# Substitutions in a minibinder against steroid Delta-isomerase

The target is steroid Delta-isomerase from Polymorphobacter sp.

Target sequence: MLDIEKMTAAVHAYVEGFAKGDPSIIANLFAEDATVEDPIGSPIRHGRAAIHAFYTESMQTGAKLTINGPIRVGADHAAFAFSVNLHFGGSDKHVDVIDTFRFNDNNEITEMRAFWGPGNMHGF

Starting binder: SEEVSKEKEKAIEILIKMILEILLDIEEAIAEAKASAGDPDKKDKSIKKIKKLLRMLKFILMVFYGIFLQFLRQEEKEKDKDKDN

In silico complex, binder last:
């Protein structure tokens, strides 16, 4: 059953995982056999263990996420625009991204796709 | 195409700049570790910073590998369309 509150909460938990630097918060949002494609077009990471490892590594950047505008929810999908904020080499940088999440009936993410490329990178 | 080529050049430029900036941060952290030889806590903090920077570098290289694979797929699609014409 579509549950707008749970899908919205998953987006906020994803952002909170980066805020706390805790990749288990993010991995626990996913189904056991879920996929992550980040950025779109790159090799797909399959399974909760690989997803946990990916977010463990991405959090080494110190990235913090800021949601821009509304979280969009329809059917069994959520989509949201956000900025990835980074600081290294003495300056602030950001990446403009859209994520999409597809959910199963247990409100677990089964597919995550991150839409960004070099043209979305700023301050680098 | 010209747009794909420009995007690839931009990606290469960004990657090189990120590598150089991270390498400079690592050099600074090494200098801090050497300057803190008499203070084990400050030295340990500097070594932990170096390790984090190395992990960041590895992650960035992995991400850009995926981006460059994306460019290769686009180039193959363009070649296939040219052959079909």
């Amino acid at each position: 059953m579509l549950d707008i509150e749970k899908m919205t909460a998953a987006v906020h938990a994803y952002v909170e995982g980066f805020a706390k630097g805790d990749p288990s918060i993010i991995a626990n949002l996913f189904a056991e056999d879920a996929t992550v494609e980040d950025p779109i077009g790159s090799p797909i990471r399959h399974g909760r263990a690989a997803i946990h490892a990916f977010y463990t590594e991405s959090m080494q950047t110190g990235a913090k996420l800021t949601i821009n505008g509304p979280i969009r929810v329809g059917a069994d999908h959520a989509a949201f625009a956000f900025s990835v904020n980074l600081h290294f080499g003495g300056s602030d940088k950001h990446v403009d991204v859209i994520d999409t999440f597809r959910f199963n009936d247990n409100n677990e993410i089964t597919e995550m796709r991150a839409f960004w490329g070099p043209g979305n990178m700023h301050g680098f | 195409s010209e747009e794909v080529s420009k995007e690839k050049e931009k990606a290469i430029e960004i990657l090189i700049k990120m590598i150089l900036e991270i390498l400079l941060d690592i050099e600074e952290a090494i200098a801090e570790a050497k300057a803190s030889a008499g203070d084990p806590d400050k030295k340990d903090k500097s070594i932990k910073k170096i390790k984090k920077l190395l992990r960041m570098l590895k992650f960035i290289l992995m991400v850009f590998y995926g981006i460059f694979l994306q460019f290769l797929r686009q180039e193959e699609k363009e070649k296939d369309k040219d052959k079909d014409n």

All structures and effects on binding described here are computed predictions, not measurements.

## Round 1: F59→Y and R73→K

Both substitutions lie in the binder's second helix. F59 rests against target F54, E57, S58 and T61, and R73 hydrogen-bonds to the backbone of target G41.

The variant is predicted to bind more tightly than the start and becomes the reference, the design that later rounds build on and are compared with. Y59 keeps the same neighbors, while K73 makes no stable contact. Elsewhere, binder K58 gains a salt bridge to target E57, and binder E21 loses one to target K93. Neither substitution can be credited alone.

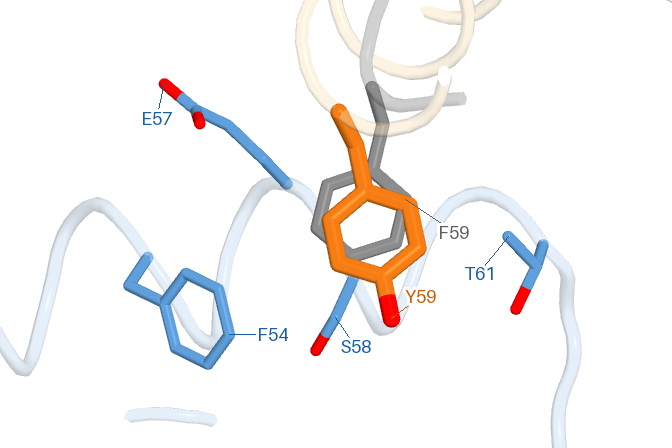
F59→Y beside target F54, E57, S58 and T61, with the old side chain gray, the new one orange and target residues blue. Only one of the repeated predictions is pictured each time, with dashes for its possible hydrogen bonds; the text goes by what most predictions agree on, which may be fewer bonds.

## Round 2: E21→W, I22→H and K52→R

In the binder's first helix, E21 touches target F88 and G89, and I22 touches F88. In the second, K52 meets target Q60.

Predicted binding is much weaker. W21 extends to target K93 and F124, H22 stays on F88, and R52 hydrogen-bonds to the Q60 backbone. Binder Q70, however, loses its backbone hydrogen bonds to the target, so the bulkier residues may shift the binder's seating.

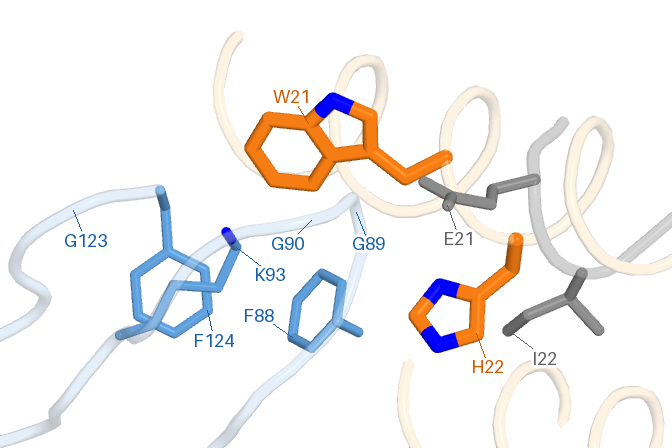
E21→W and I22→H near target F88, G89, K93 and F124.

## Round 3: I22→Q, K58→M and Y65→L

Binder I22 lies on target F88, K58 pairs with target E57, and Y65, in the second helix, touches target P43.

This variant is predicted to bind far worse. Q22 remains on F88, but neither M58 nor L65 holds a contact. Those losses may contribute, as may placing a polar amide against an aromatic ring.

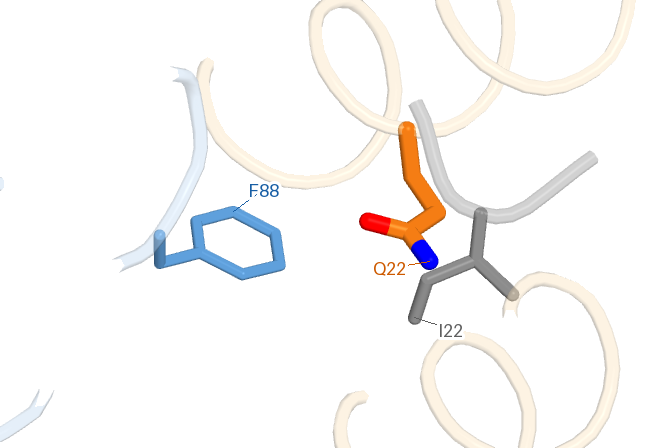
I22→Q beside target F88.

## Round 4: M18→A, I22→V and G66→K

In the binder's first helix, M18 contacts target F88 and F124, and I22 contacts F88. In the second, G66 grazes target P39 and S42.

The design is predicted to bind much more weakly. A18 and V22 both touch F88, but A18 falls short of F124. K66 reaches target P43 and brings a positive charge close to target R45. Reduced hydrophobic cover and charge repulsion are both plausible causes.

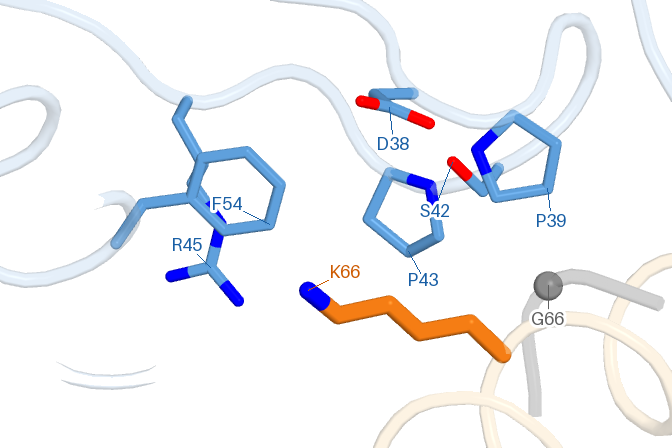
G66→K near target P39, S42, P43 and R45.

## Round 5: K52→R and I67→Q

Binder K52 touches target Q60, while I67, in the second helix, sits against target W116 and P118.

A large drop in affinity is predicted. R52 still meets Q60, whereas Q67 leaves W116 and P118 for target P39. A polar side chain probably suits this tryptophan and proline surface poorly.

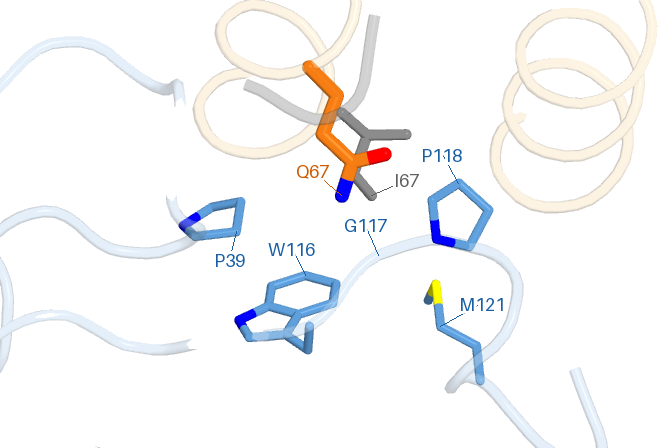
I67→Q near target P39, W116 and P118.

## Round 6: K52→R, V63→W and Y65→F

Along the binder's second helix, K52 contacts target Q60, V63 contacts W116, and Y65 contacts P43.

The variant is predicted to bind worse. R52 and F65 keep their partners, and W63 spreads over target L86, V95, W116, M121 and F124, while the salt bridge from binder K58 to target E57 disappears. The large indole may displace the helix despite its wider reach.

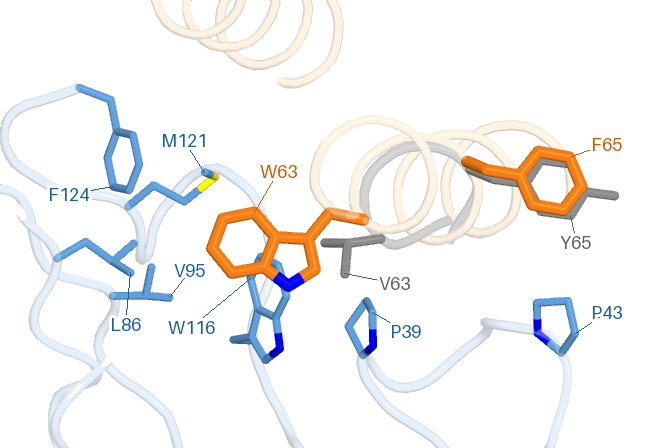
V63→W and Y65→F with target P43, L86, V95, W116, M121 and F124.

## Round 7: M62→F and I67→L

In the binder's second helix, M62 only brushes target R45, and I67 rests on target W116 and P118.

Predicted binding is essentially unchanged, and the reference stays. F62 reaches target S42, P43, R45 and F54, while L67 keeps its partners and adds P39 and G117. Both sites appear to tolerate these hydrophobic replacements, though the added contacts bring no clear benefit.

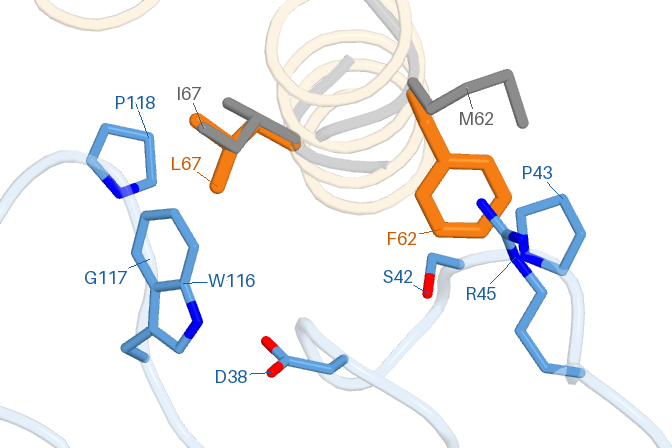
I67→L and M62→F with target S42, P43, R45, W116 and P118.

## Round 8: M56→F, G66→A and L69→V

These all lie in the binder's second helix. M56 touches target Q60 and T61, G66 skims P39 and S42, and L69 touches P43.

The variant is predicted to bind about as well as the reference and is not kept. F56 contacts target T61 and F88, A66 meets S42, and the shorter V69 loses P43. Small gains and losses may cancel.

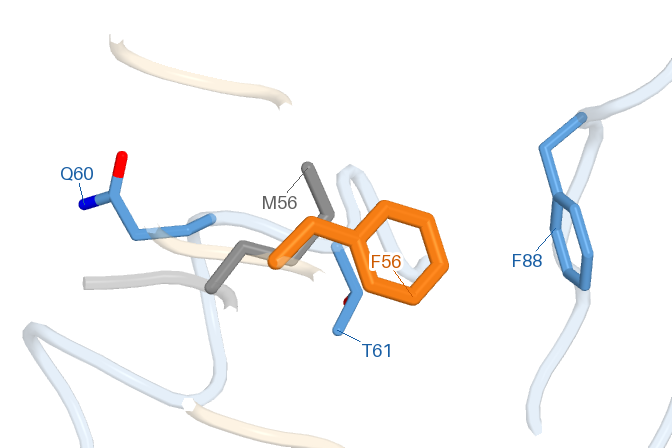
M56→F near target Q60, T61 and F88.

## Round 9: I14→K and I67→M

Binder I14, in the first helix, contacts target F124, and I67 contacts target W116 and P118.

Binding is predicted to be far weaker, and the binder has no reliable placement from which to read contacts. A lysine charge against F124 is a likely liability, although the flexible M67 may also contribute.

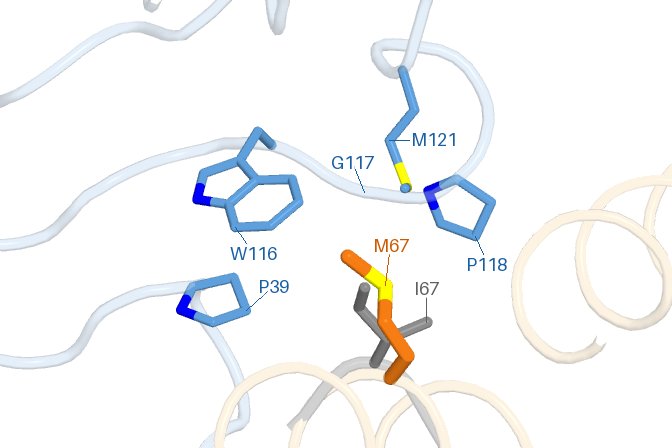
I67→M at the site of target P39, W116 and P118.

## Round 10: E21→F, Y59→R and G66→Y

Binder E21 borders target F88 and G89, Y59 covers target F54, E57, S58 and T61, and G66 lies lightly against target P39 and S42.

The design is predicted to bind much worse, and its position on the target is uncertain. Losing the ring at 59, losing the acid at 21 or crowding the target's loop with Y66 could each be responsible.

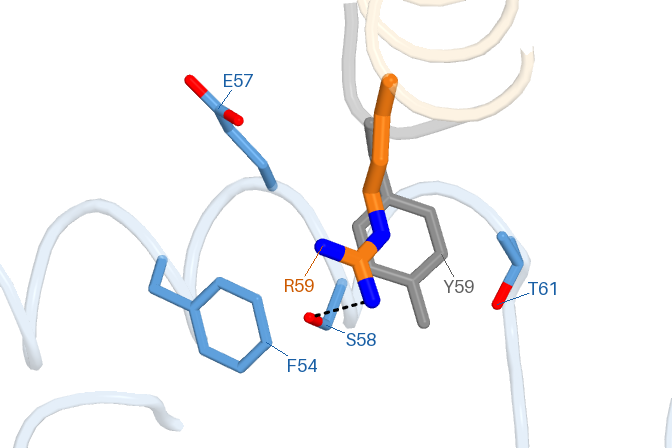
Y59→R at the site of target F54, E57, S58 and T61.

## Round 11: M18→R, I22→V and Y65→T

Binder M18 and I22 share target F88, M18 also reaches target F124, and Y65 touches target P43.

Much weaker binding is predicted, with no dependable model of the complex. R18 would put a charge between aromatic rings and near target K93, which is probably unfavorable. The smaller V22 and T65 may give up further contact.

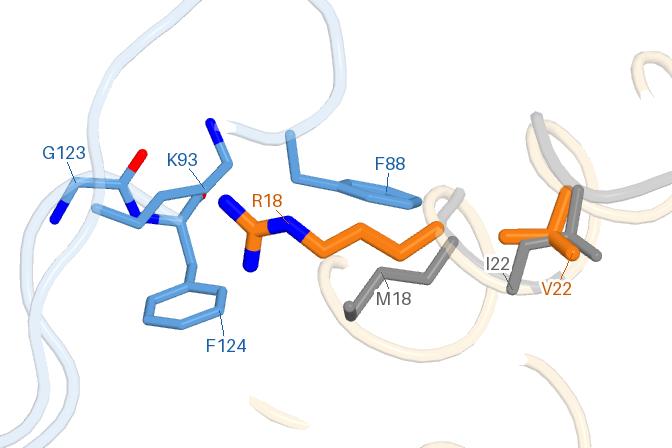
M18→R and I22→V laid onto the earlier design's pose, near target F88, K93 and F124.

## Round 12: I14→W, E21→T and L69→D

Binder I14 rests on target F124, E21 on target F88 and G89, and L69 on target P43.

This combination is predicted to bind far more weakly and finds no well-defined binding mode. W14 may be too bulky, T21 removes a charge, and D69 sets one against a nonpolar proline, but their effects cannot be separated.

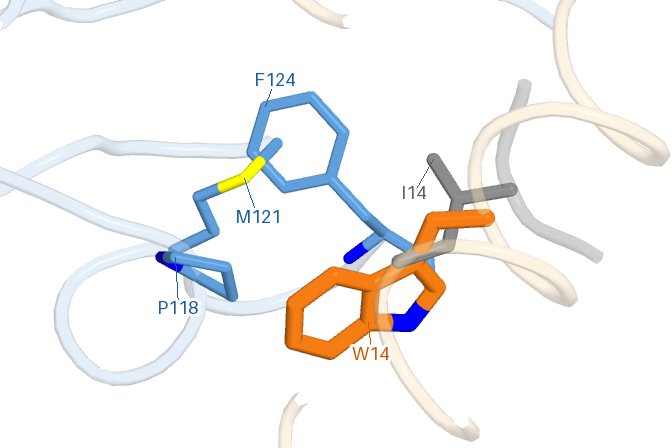
I14→W near target P118, M121 and F124.

## Round 13: E21→V, I22→L and Y65→N

Binder E21 and I22 both touch target F88, with E21 also meeting G89. Y65 lies against target P43.

The variant is predicted to bind more weakly. V21 and L22 preserve their contacts, but N65 loses P43, and binder Q70 no longer hydrogen-bonds to the backbone of target W116. These losses, or the missing acid near target K93, may account for the decline.

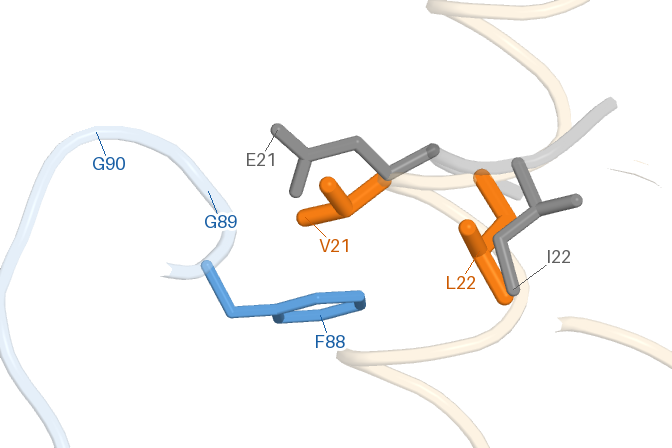
E21→V and I22→L beside target F88, G89 and G90.

## Round 14: M56→S and L69→H

Binder M56 contacts target Q60 and T61, and L69 contacts target P43.

Predicted affinity falls sharply. H69 still touches P43, whereas S56 hardly reaches its neighbors. Since phenylalanine was tolerated in round 8, position 56 probably needs a sizable hydrophobic side chain, though H69 may share the cost.

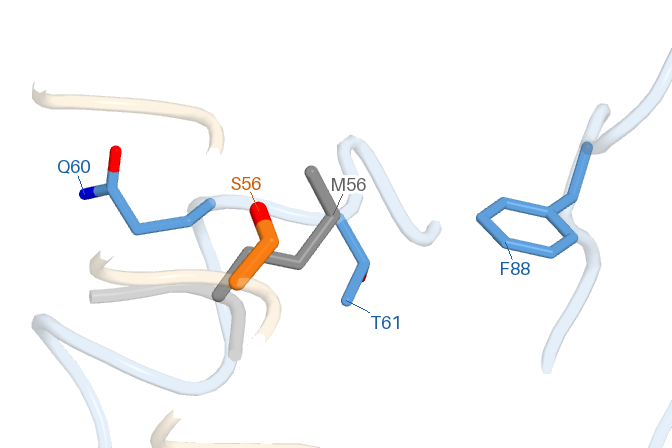
M56→S near target Q60, T61 and F88.

## Round 15: I14→N, Y59→S and Q70→V

Binder I14 touches target F124, and Y59 covers the target helix around F54. Q70, in the second helix, hydrogen-bonds to the backbone of target I40 and W116.

The variant is predicted to bind far worse and cannot be placed with confidence. Small polar residues at 14 and 59 likely remove much hydrophobic contact, and valine's side chain cannot form hydrogen bonds.

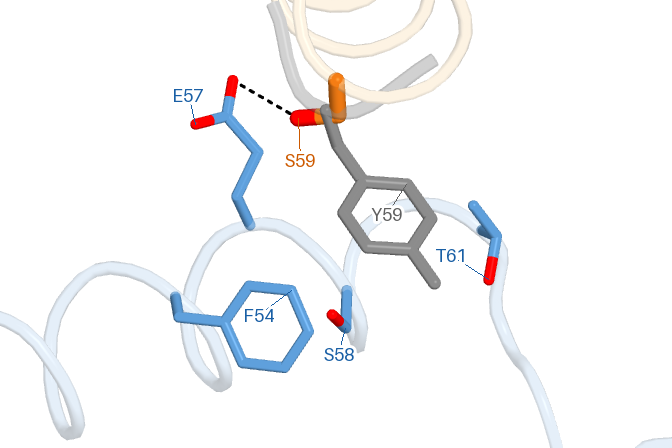
Y59→S at the site of target F54, E57, S58 and T61.

## Round 16: R55→H, K58→Y and Q70→Y

In the binder's second helix, R55 touches target Q60, K58 forms a salt bridge with target E57, and Q70 bonds to the backbone of target I40 and W116.

No appreciable change in binding is predicted, so the reference remains. H55 hydrogen-bonds to E57, Y58 leans against it, and Y70 rests on target G41. The old salt bridge and backbone bonds seem dispensable, at least when other contacts replace them.

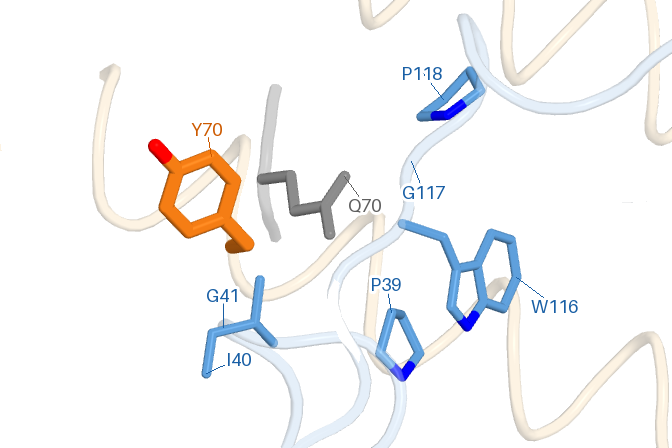
Q70→Y near target I40, G41 and W116.

## Round 17: E21→Q and F71→W

Binder E21 adjoins target F88 and G89, and F71, in the second helix, contacts target P118.

The pair is predicted to bind much more weakly. Q21 keeps the same neighbors without the charge, and W71 makes only marginal contact with P118. Either a poorly fitting indole or the loss of attraction to target K93 could explain the drop.

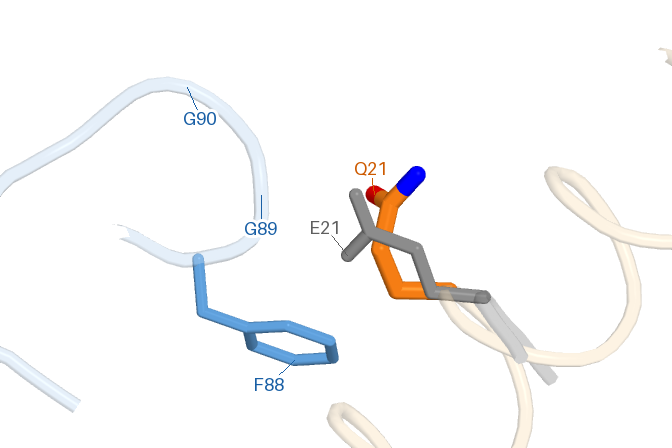
E21→Q beside target F88, G89 and G90.

## Round 18: E21→D, K52→R and Y59→F

Binder E21 touches target F88 and G89, K52 touches target Q60, and Y59 covers target F54, E57, S58 and T61.

The variant is predicted to bind better and becomes the reference. D21 keeps its neighbors and forms a salt bridge with target K93, R52 hydrogen-bonds to the Q60 backbone, and F59 retains the tyrosine's contacts. Binder D25 also gains a hydrogen bond to the backbone of target G89.

The shorter acid may seat the first helix better against this loop, but no substitution is isolated. R52 also appeared in variants with weaker predicted binding, so it does not ensure a gain.

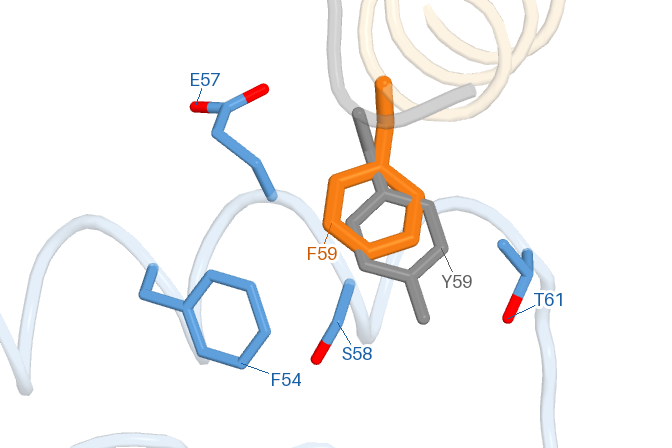
Y59→F beside target F54, E57, S58 and T61.

## Round 19: I22→V, F59→R and I67→W

Binder I22 lies on target F88, F59 on the target helix around F54, and I67 on target P39, W116 and P118.

Far weaker binding is predicted. V22 stays on F88, and W67 adds target G117 and M121. R59 retains only F54 and approaches the like charge of target R45, while binder R52 loses its hydrogen bond to Q60. Repulsion and the missing ring are likely causes, although W67 may also crowd its site.

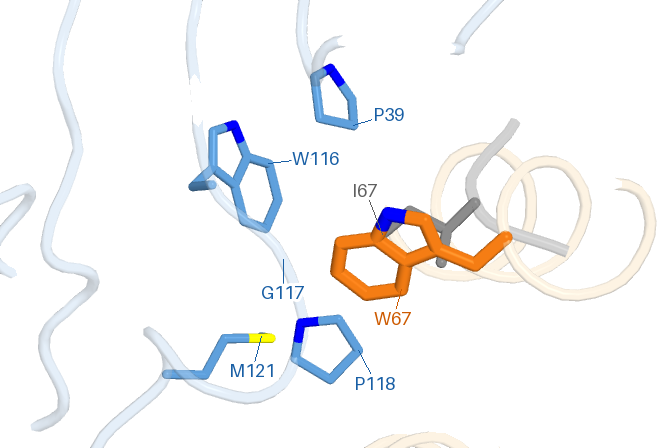
I67→W with target P39, W116, P118 and M121.

## The final design: E21→D, K52→R and R73→K

The best design comes from round 18, with position 59 back at its original phenylalanine. It is predicted to bind far more tightly than the start, and its interface is modelled with confidence.

Final binder: SEEVSKEKEKAIEILIKMILDILLDIEEAIAEAKASAGDPDKKDKSIKKIKRLLRMLKFILMVFYGIFLQFLKQEEKEKDKDKDN

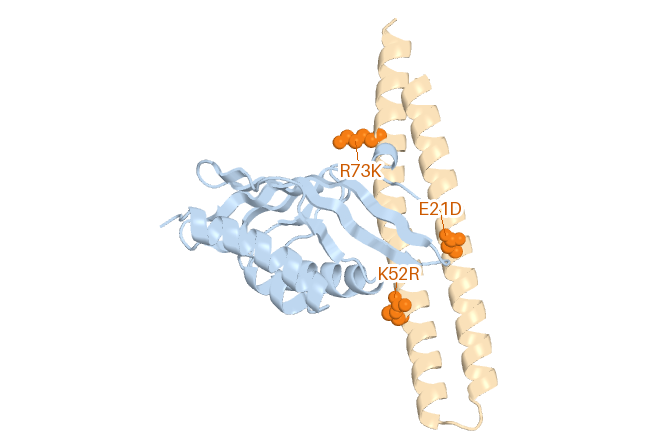
The final complex, with the target pale blue, the binder pale orange and side chains that differ from the start as orange spheres.

## What the predictions favor for this target

Because substitutions were made in groups, these preferences are inferences. The predictions favor a hydrophobic center built from both binder helices. In the first, I14, M18 and I22 cover target F88, M121 and F124. In the second, position 59 favors phenylalanine or tyrosine against the F54 helix, and 56 favors methionine or phenylalanine beside T61. V63 and an isoleucine or leucine at 67 suit the surface around target W116 and P118.

Around this center, the favored arrangement is polar: an acid at binder 21, with aspartate pairing with target K93, and arginines at 52 and 55 engaging target Q60 and E57. Binder positions 58, 62 and 70 appear more tolerant, and R73 is dispensable.

The predictions disfavor polar or charged residues at binder 14, 18, 22, 59 and 67, very small ones at 18 and 56, and positive charge near target R45. Every variant that removed the acid at 21, replaced Y65 or introduced a tryptophan is predicted to bind worse, even where the new side chain touches more of the target.